Mutations in a minibinder against an Oxalobacter antiterminator Q family protein

The target was an antiterminator Q family protein from Oxalobacter.

Target sequence: MTDWADEKLKKWGLFLALKEKGVCGFPAQSPTFRVELSGGSSGTVALVDADVMMIDGIMSRVKAEKPSLFWMGWDWYVKGLPVSSIAFHHRCANKTVYNRMSALKKHVLIGSRDFILKI

Starting binder: SKLEKLILENQIYELALEFFKYMIKEIKKKGIEISEEAFLELVDIYLDIMYLKQKVKQLEKEVKEEAEKERNQ

In silico complex, binder last:
Amino acid sequence: MTDWADEKLKKWGLFLALKEKGVCGFPAQSPTFRVELSGGSSGTVALVDADVMMIDGIMSRVKAEKPSLFWMGWDWYVKGLPVSSIAFHHRCANKTVYNRMSALKKHVLIGSRDFILKI
Amino acid sequence: SKLEKLILENQIYELALEFFKYMIKEIKKKGIEISEEAFLELVDIYLDIMYLKQKVKQLEKEVKEEAEKERNQ
Repeated sequence: MTDWADEKLKKWGLFLALKEKGVCGFPAQSPTFRVELSGGSSGTVALVDADVMMIDGIMSRVKAEKPSLFWMGWDWYVKGLPVSSIAFHHRCANKTVYNRMSALKKHVLIGSRDFILKI
Repeated sequence: SKLEKLILENQIYELALEFFKYMIKEIKKKGIEISEEAFLELVDIYLDIMYLKQKVKQLEKEVKEEAEKERNQ
């Protein structure tokens, strides 16, 4: 169960990490360059996988409701920081980071259930 | 033609999504219990169909754009 959520969050994090690094090589506020450098979609926004979009919606809710949890998840899945770095940044023990990532994965499981029940 | 096949594939995925939505609606209406593992499988199936439909729509658009460029030469 949490392995499923972890794989979805990893994919979401990779997508955002590539976008944040500017896969196009330019600042995000330059839409022309972003469109030209978005790769496999000529002059259009690149397709975003449906599971990434679902997870992004769930994470948007986490950000609104539990921002400290969201930002720790960001450090883990988007930045890919080591656990000790995350613990230091968030002023907690390594065990707390693991416990919070477990909680984040449960939010993803619940959110995915809510997603499918609303289609 | 290639375009006709893509339009048909898109119609097939549309029907699959409509059936899936109907099935979920019936599950909710009848209070059918589904394990957590089965819910995740349903989510994965739905997302896979959505992804395939997205890919077919993108290919359809590319084929149409290529045909337009050839006519405008």

All structures and binding outcomes described here were computed, and none was measured.

Step 1. The L47F/M50V/E65K variant was predicted to bind better than the starting design. On the binder's second helix, Phe47 lay against the same target residues as leucine had: Ala50, Asp51, Met54 and Phe115. Binder position 50 still only grazed the target, position 65 made no lasting contact, and the binder's Tyr51 lost touch with target Asp49. The larger ring may have filled its mostly nonpolar site more fully, though its effect was not isolated. This variant became the current lead.

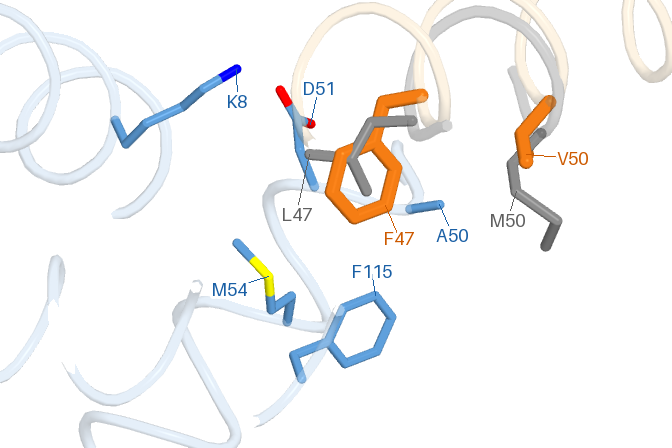
L47F and M50V near target Ala50, Asp51, Met54 and Phe115, with old side chains in gray, new ones in orange and target residues in blue. In every panel, a dashed line is a polar contact in that particular model; the text follows the consensus of the predictions, so the two can differ.

Step 2. Swapping in F39K/Y46K/Y51Q gave a far weaker predicted binder, with no reliable placement on the target. In the lead, Phe39 had rested on target Arg113, Ile116 and Leu117, and Tyr46 on Phe115, Ile116 and Ile119; Tyr51 had no steady partner. Two charged lysines probably made poor substitutes for rings on this hydrophobic surface.

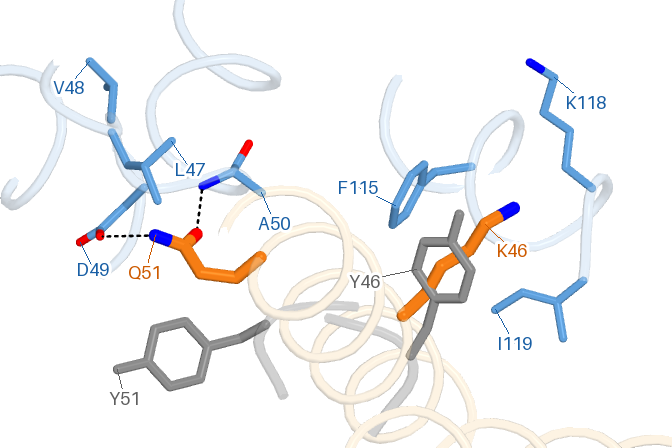
Y46K and Y51Q with target Asp49, Ala50, Phe115 and Ile119.

Step 3. The binder carrying E36Q roughly matched the current lead in modelled binding. Glutamine touched target Met1 just as glutamate had, suggesting that the charge mattered little here. The mutation was not retained.

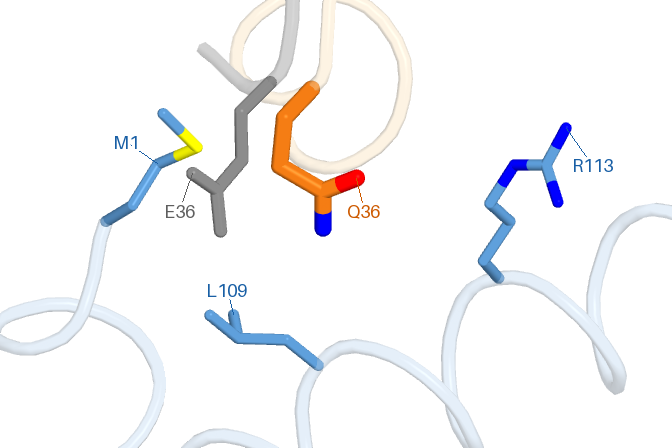
E36Q with target Met1, Leu109 and Arg113.

Step 4. The E36F/D44E/F47M variant was expected to be far less able to bind, and no dependable complex emerged. The binder's Asp44 had hydrogen-bonded to and packed against target Trp4 while forming a salt bridge with Lys8. Lengthening it may have upset that geometry, but the contacts of Phe47 and of Glu36 were altered at the same time, so the cause remained open.

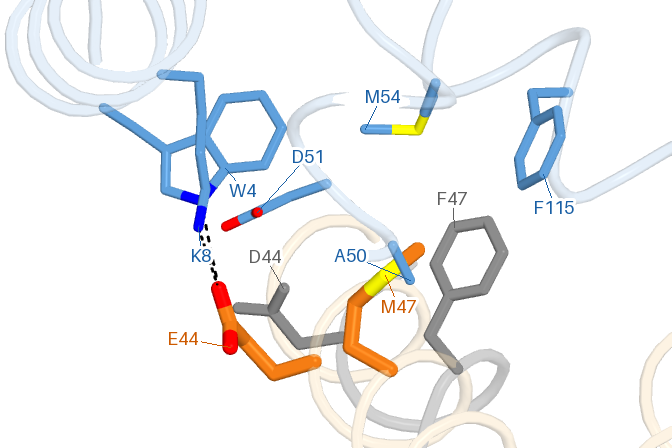
F47M and D44E with target Trp4, Lys8, Met54 and Phe115.

Step 5. Introducing F20L/E36Q/Q54R strengthened predicted binding. The binder's Arg54 hydrogen-bonded to the backbone of target Val48, in a loop, whereas Gln54 in the lead had rested on target Leu47. On the first helix, Leu20 kept phenylalanine's contact with target Ile119 but not with Ile116, and Gln36 stayed on Met1. E36Q alone had been neutral, which pointed to the other two mutations without separating them. All three were carried forward in the new lead.

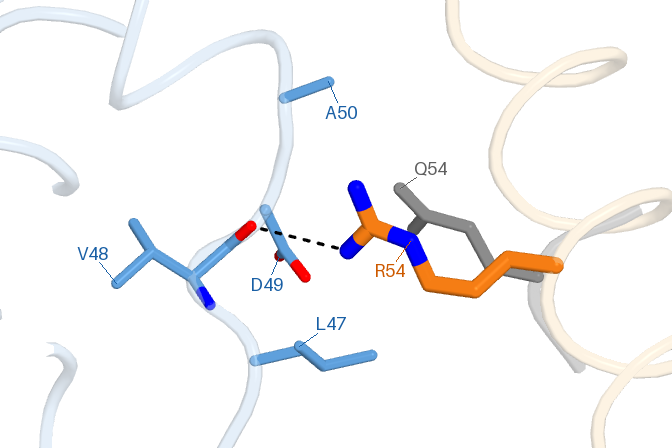
Q54R beside target Leu47, Val48, Asp49 and Ala50.

Step 6. With I24V/L42I/D44S, the binder fell short of the current lead in computed binding. Val24 kept isoleucine's contacts with target Ile116 and Leu117, and Ile42 pressed on Ile116, which leucine had only brushed. Ser44 preserved the hydrogen bond to target Trp4 but lost both the packing against it and the salt bridge to Lys8. Removing that charge pair was a plausible cause.

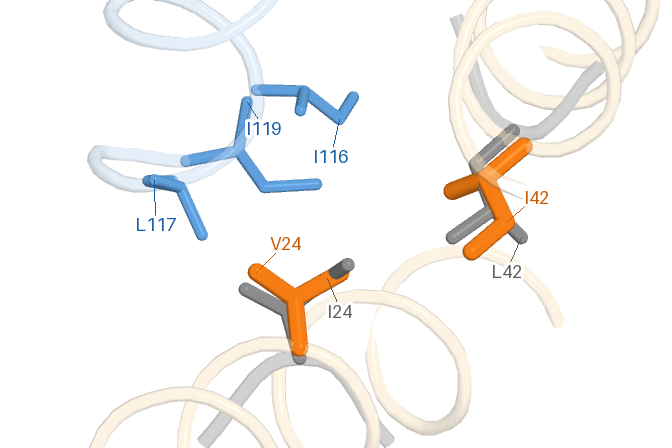
I24V and L42I with target Ile116, Leu117 and Ile119.

Step 7. The L20F/K21N/Q36E variant was predicted to be much less able to bind. Asn21 lacked lysine's contact with target Ile119, Phe20 only skimmed that residue where leucine had packed against it, and the binder's Ile24 came away from Ile116 and Leu117. Glu36 still met target Met1. Since positions 20 and 36 had merely returned to their starting residues, the loss of the long lysine may have helped loosen the first helix.

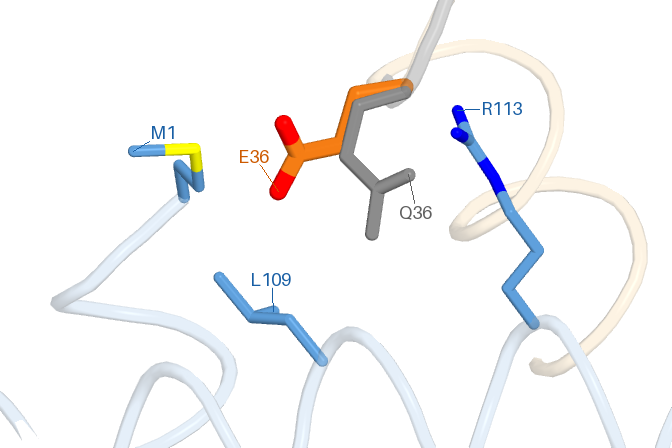
Q36E with target Met1, Leu109 and Arg113.

Step 8. Swapping in K21W alone left a far weaker predicted binder, for which no trustworthy pose was found. Lysine's flexible hydrocarbon stem had lain against Ile119, the last residue of the target sequence. A bulky, rigid indole apparently could not take its place, although it was more hydrophobic.

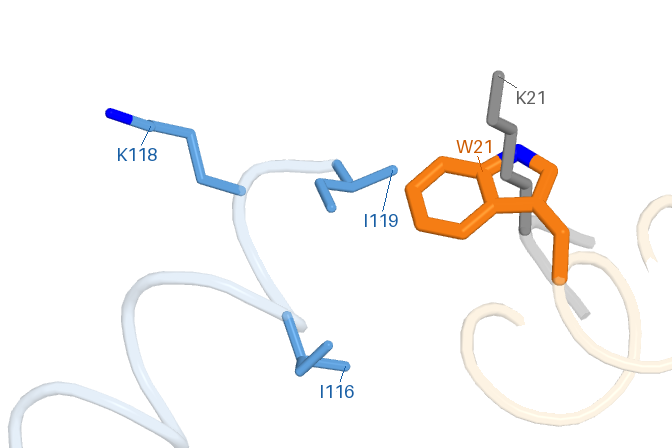
K21W with target Ile116, Lys118 and Ile119.

Step 9. The binder carrying F39Y/V43L/R54T was about level with the current lead in modelled binding. Tyr39 preserved phenylalanine's contacts, and Leu43 added target Ser112 and Phe115 to valine's partners, Trp4, Met54 and Ile116. However, Thr54 traded the backbone hydrogen bond for contact with target Leu47, and the binder's Tyr46 left Ile116. Gains and losses may have cancelled, and the lead was unchanged.

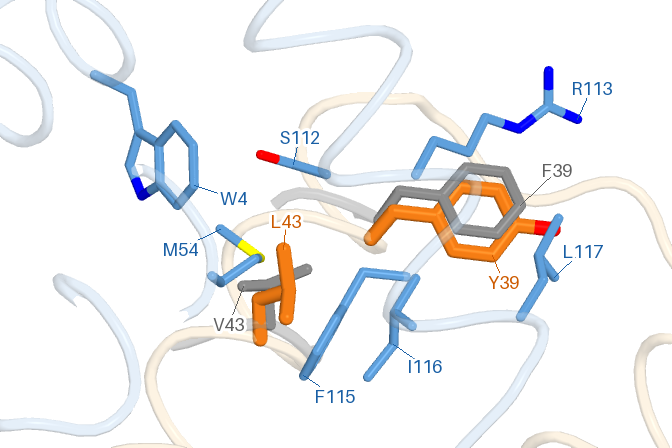
V43L and F39Y with target Trp4, Met54, Arg113, Ile116 and Leu117.

Step 10. The Q36E/L42W/V43M variant was expected to bind far less well. Glu36 stayed on target Met1, Trp42 leaned more firmly on Ile116, and Met43 gained Ser112 but lost Met54. Elsewhere, the binder's Leu20, Phe39 and Asp44 lost their packing against target Ile119, Leu117 and Trp4, respectively. Such scattered losses suggested that two enlarged neighbours had kept the helices from seating properly.

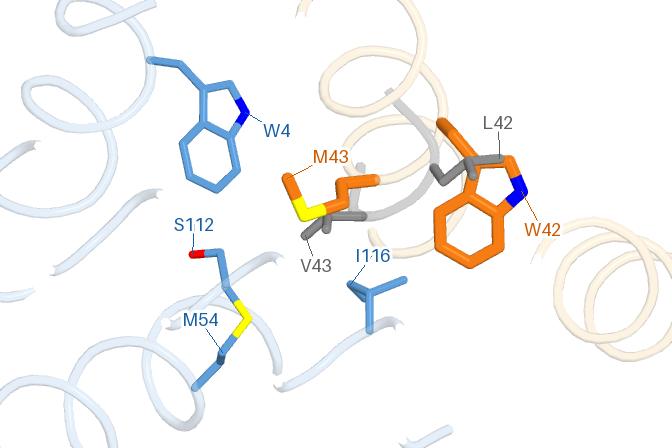
V43M and L42W with target Trp4, Met54, Ser112 and Ile116.

Step 11. Introducing K21G/I24V/K28Y weakened predicted binding. Gly21 scarcely reached target Ile119, while Val24 again kept isoleucine's partners. Tyr28 rested on target Leu117 but lacked lysine's hydrogen bond to its backbone. The binder's Lys25 gained a hydrogen bond to the Ile119 backbone, but Leu20 and Phe39 lost contact with Ile119 and Leu117, respectively. On balance, the grip on the target's C-terminal end seemed looser.

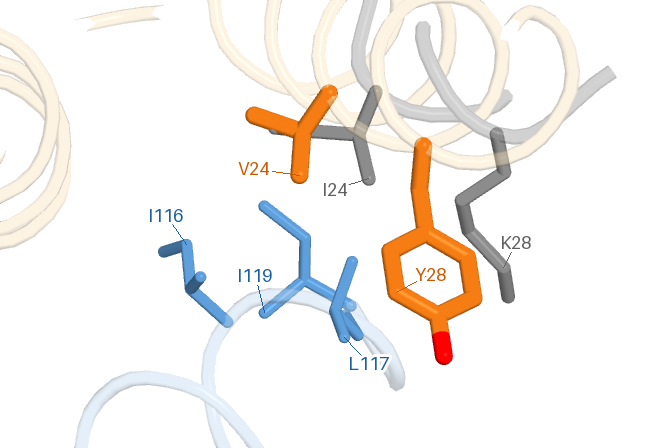
I24V and K28Y with target Ile116, Leu117 and Ile119.

Step 12. With L40F, the binder underperformed the current lead in computed binding. Phenylalanine touched target Trp4 and Leu109 just as leucine had, so the contacts did not explain the decline. The flat ring may have fitted less well than the branched chain.

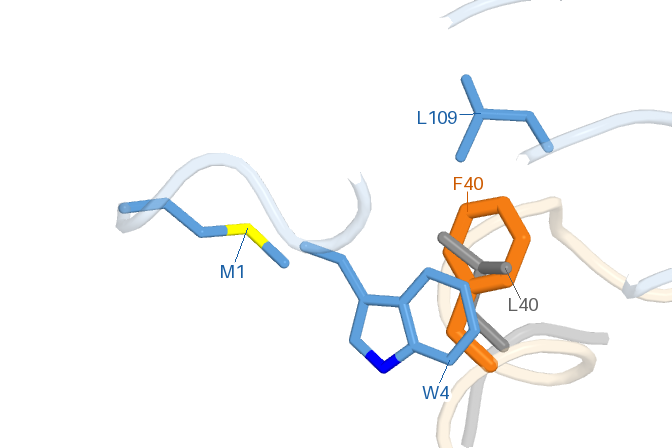
L40F with target Met1, Trp4 and Leu109.

Step 13. The E37Q/L40H/R54K variant was predicted to be less able to bind. Gln37 lost glutamate's faint contact with target Met1, while His40 reached Met1 as well as Trp4 and Leu109. Lys54 kept arginine's charge but not its hydrogen bond to the target's Val48 backbone. Either that loss or the polar ring in a hydrophobic site could have been responsible.

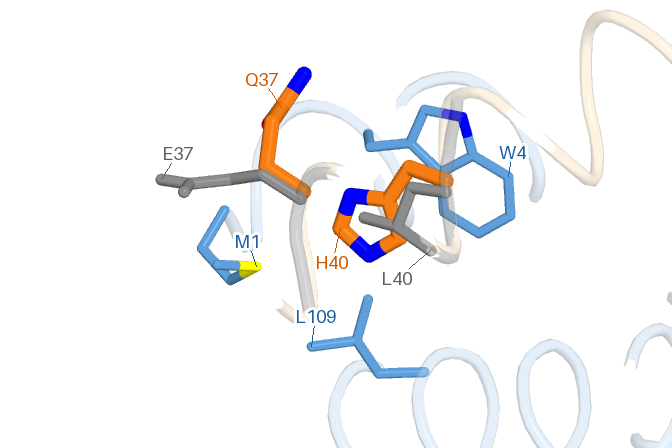
L40H and E37Q with target Met1, Trp4 and Leu109.

Step 14. Swapping in Y46A gave a much weaker predicted binder and shifted its pose. Tyrosine had spanned target Phe115, Ile116 and Ile119, whereas alanine reached only Ile116. The binder's Phe39, Val43 and Asp44 also lost packing against Leu117, Ile116 and Trp4, respectively. The ring thus appeared to position the second helix as well as to cover hydrophobic surface.

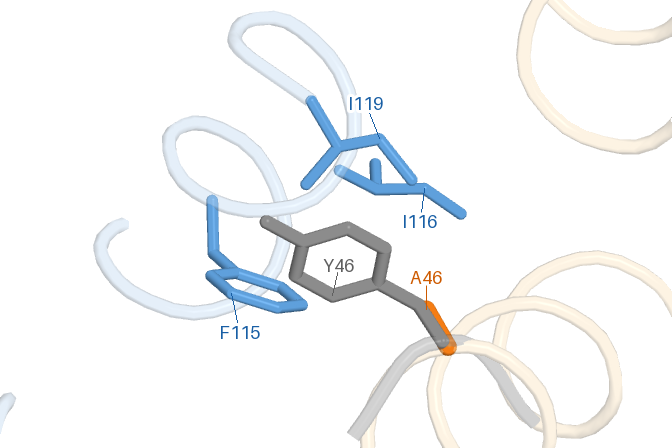
Y46A with target Phe115, Ile116 and Ile119, the earlier binder laid onto the new pose.

Step 15. The binder carrying F39K/L40K/V50Q fell far below the current lead in modelled binding and could not be placed with confidence. Val50 had been marginal, but Phe39 and Leu40 had together covered target Trp4, Leu109, Arg113, Ile116 and Leu117. Burying two lysines there, close to a positive arginine, was probably costly.

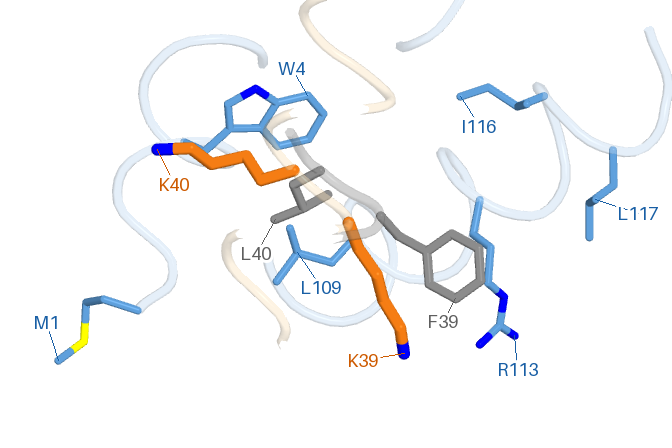
F39K and L40K with target Trp4, Leu109, Arg113, Ile116 and Leu117.

Step 16. The D44W variant was expected to be far less able to bind, and it yielded no reliable complex. Tryptophan could neither pair with the charge of target Lys8 nor accept a hydrogen bond from Trp4 as aspartate could. This single mutation suggested that the site suited a small acidic group much better than a large ring.

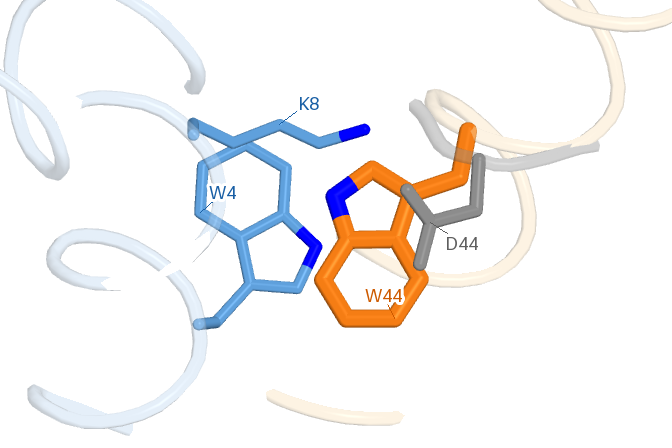
D44W with target Trp4 and Lys8, the variant laid onto the earlier design's pose.

Step 17. Introducing Q36F made a stronger predicted binder. Glutamine had touched only target Met1, but phenylalanine also reached Leu109, Ile110 and Arg113, and the binder's Val43 picked up Ser112. The ring apparently extended the hydrophobic interface over surface that the polar residues had left unused. Phe36 had also been present in step 4, so the companion mutations were the likelier cause of that loss. This variant became the current lead.

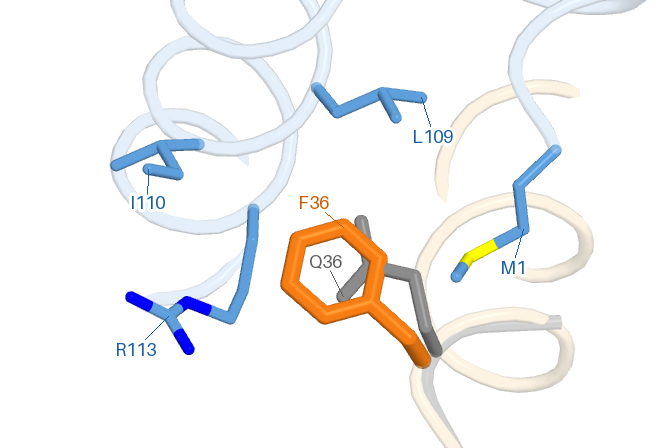
Q36F with target Met1, Leu109, Ile110 and Arg113.

Step 18. With F39Q/V43H/F47E, the binder fell far behind the current lead in computed binding and had no credible pose. Three nonpolar side chains had lined the second helix, covering target residues that included Trp4, Met54, Phe115, Ile116 and Leu117. Their polar replacements were probably hard to bury, and Glu47 may also have been repelled by target Asp51.

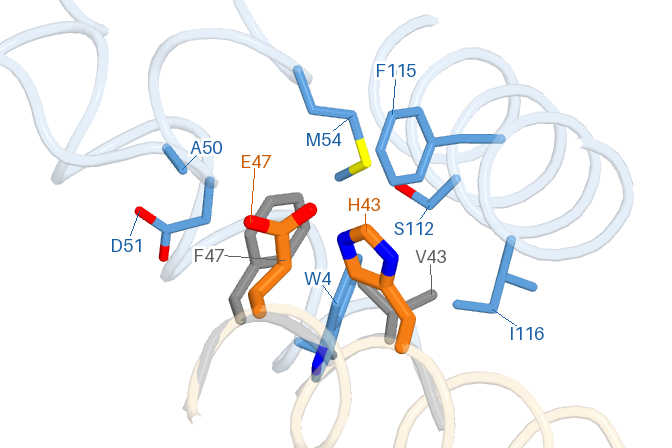
V43H and F47E with target Trp4, Asp51, Met54, Phe115 and Ile116, the variant laid onto the earlier design's pose.

The best design overall came from step 17 and differed from the start by F20L/E36F/L47F/M50V/Q54R/E65K. It was predicted to bind far better than the starting design, with a confidently modelled interface.

Final binder: SKLEKLILENQIYELALEFLKYMIKEIKKKGIEISFEAFLELVDIYFDIVYLKRKVKQLEKEVKKEAEKERNQ

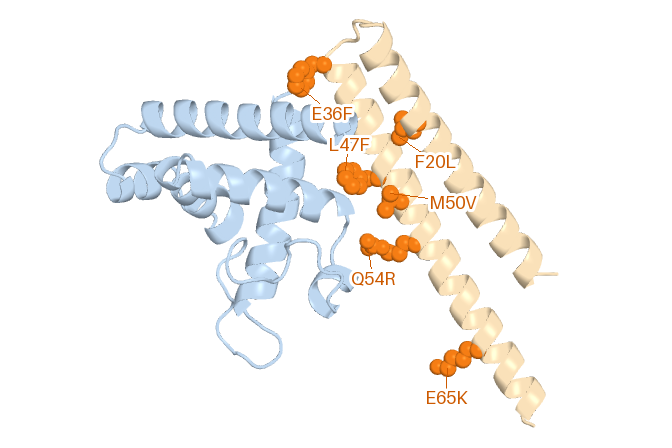
The final complex, with the target in pale blue, the binder in pale orange and side chains that differ from the start as orange spheres.

The predictions favored a largely hydrophobic face on the binder's second helix. It carried phenylalanine at 36, against target Met1, Leu109, Ile110 and Arg113, and tyrosine at 46, against Phe115, Ile116 and Ile119. Leucine was preferred to phenylalanine at 40. On evidence from combined mutations only, position 39 suited an aromatic ring, 43 valine or leucine, and 47 phenylalanine.

Polar contacts completed the favored interface: the binder's Asp44 with target Trp4 and Lys8 and, less certainly, its Arg54 and Lys28 with the backbones of target Val48 and Leu117. On the first helix, Leu20, Lys21 and Ile24 covered the target's C-terminal end. The predictions argued against tryptophan at 21 or 44, truncation of Tyr46, and sets of charged or polar residues in the hydrophobic face. Added bulk was favored most clearly where it reached new nonpolar surface without disturbing the contacts around it.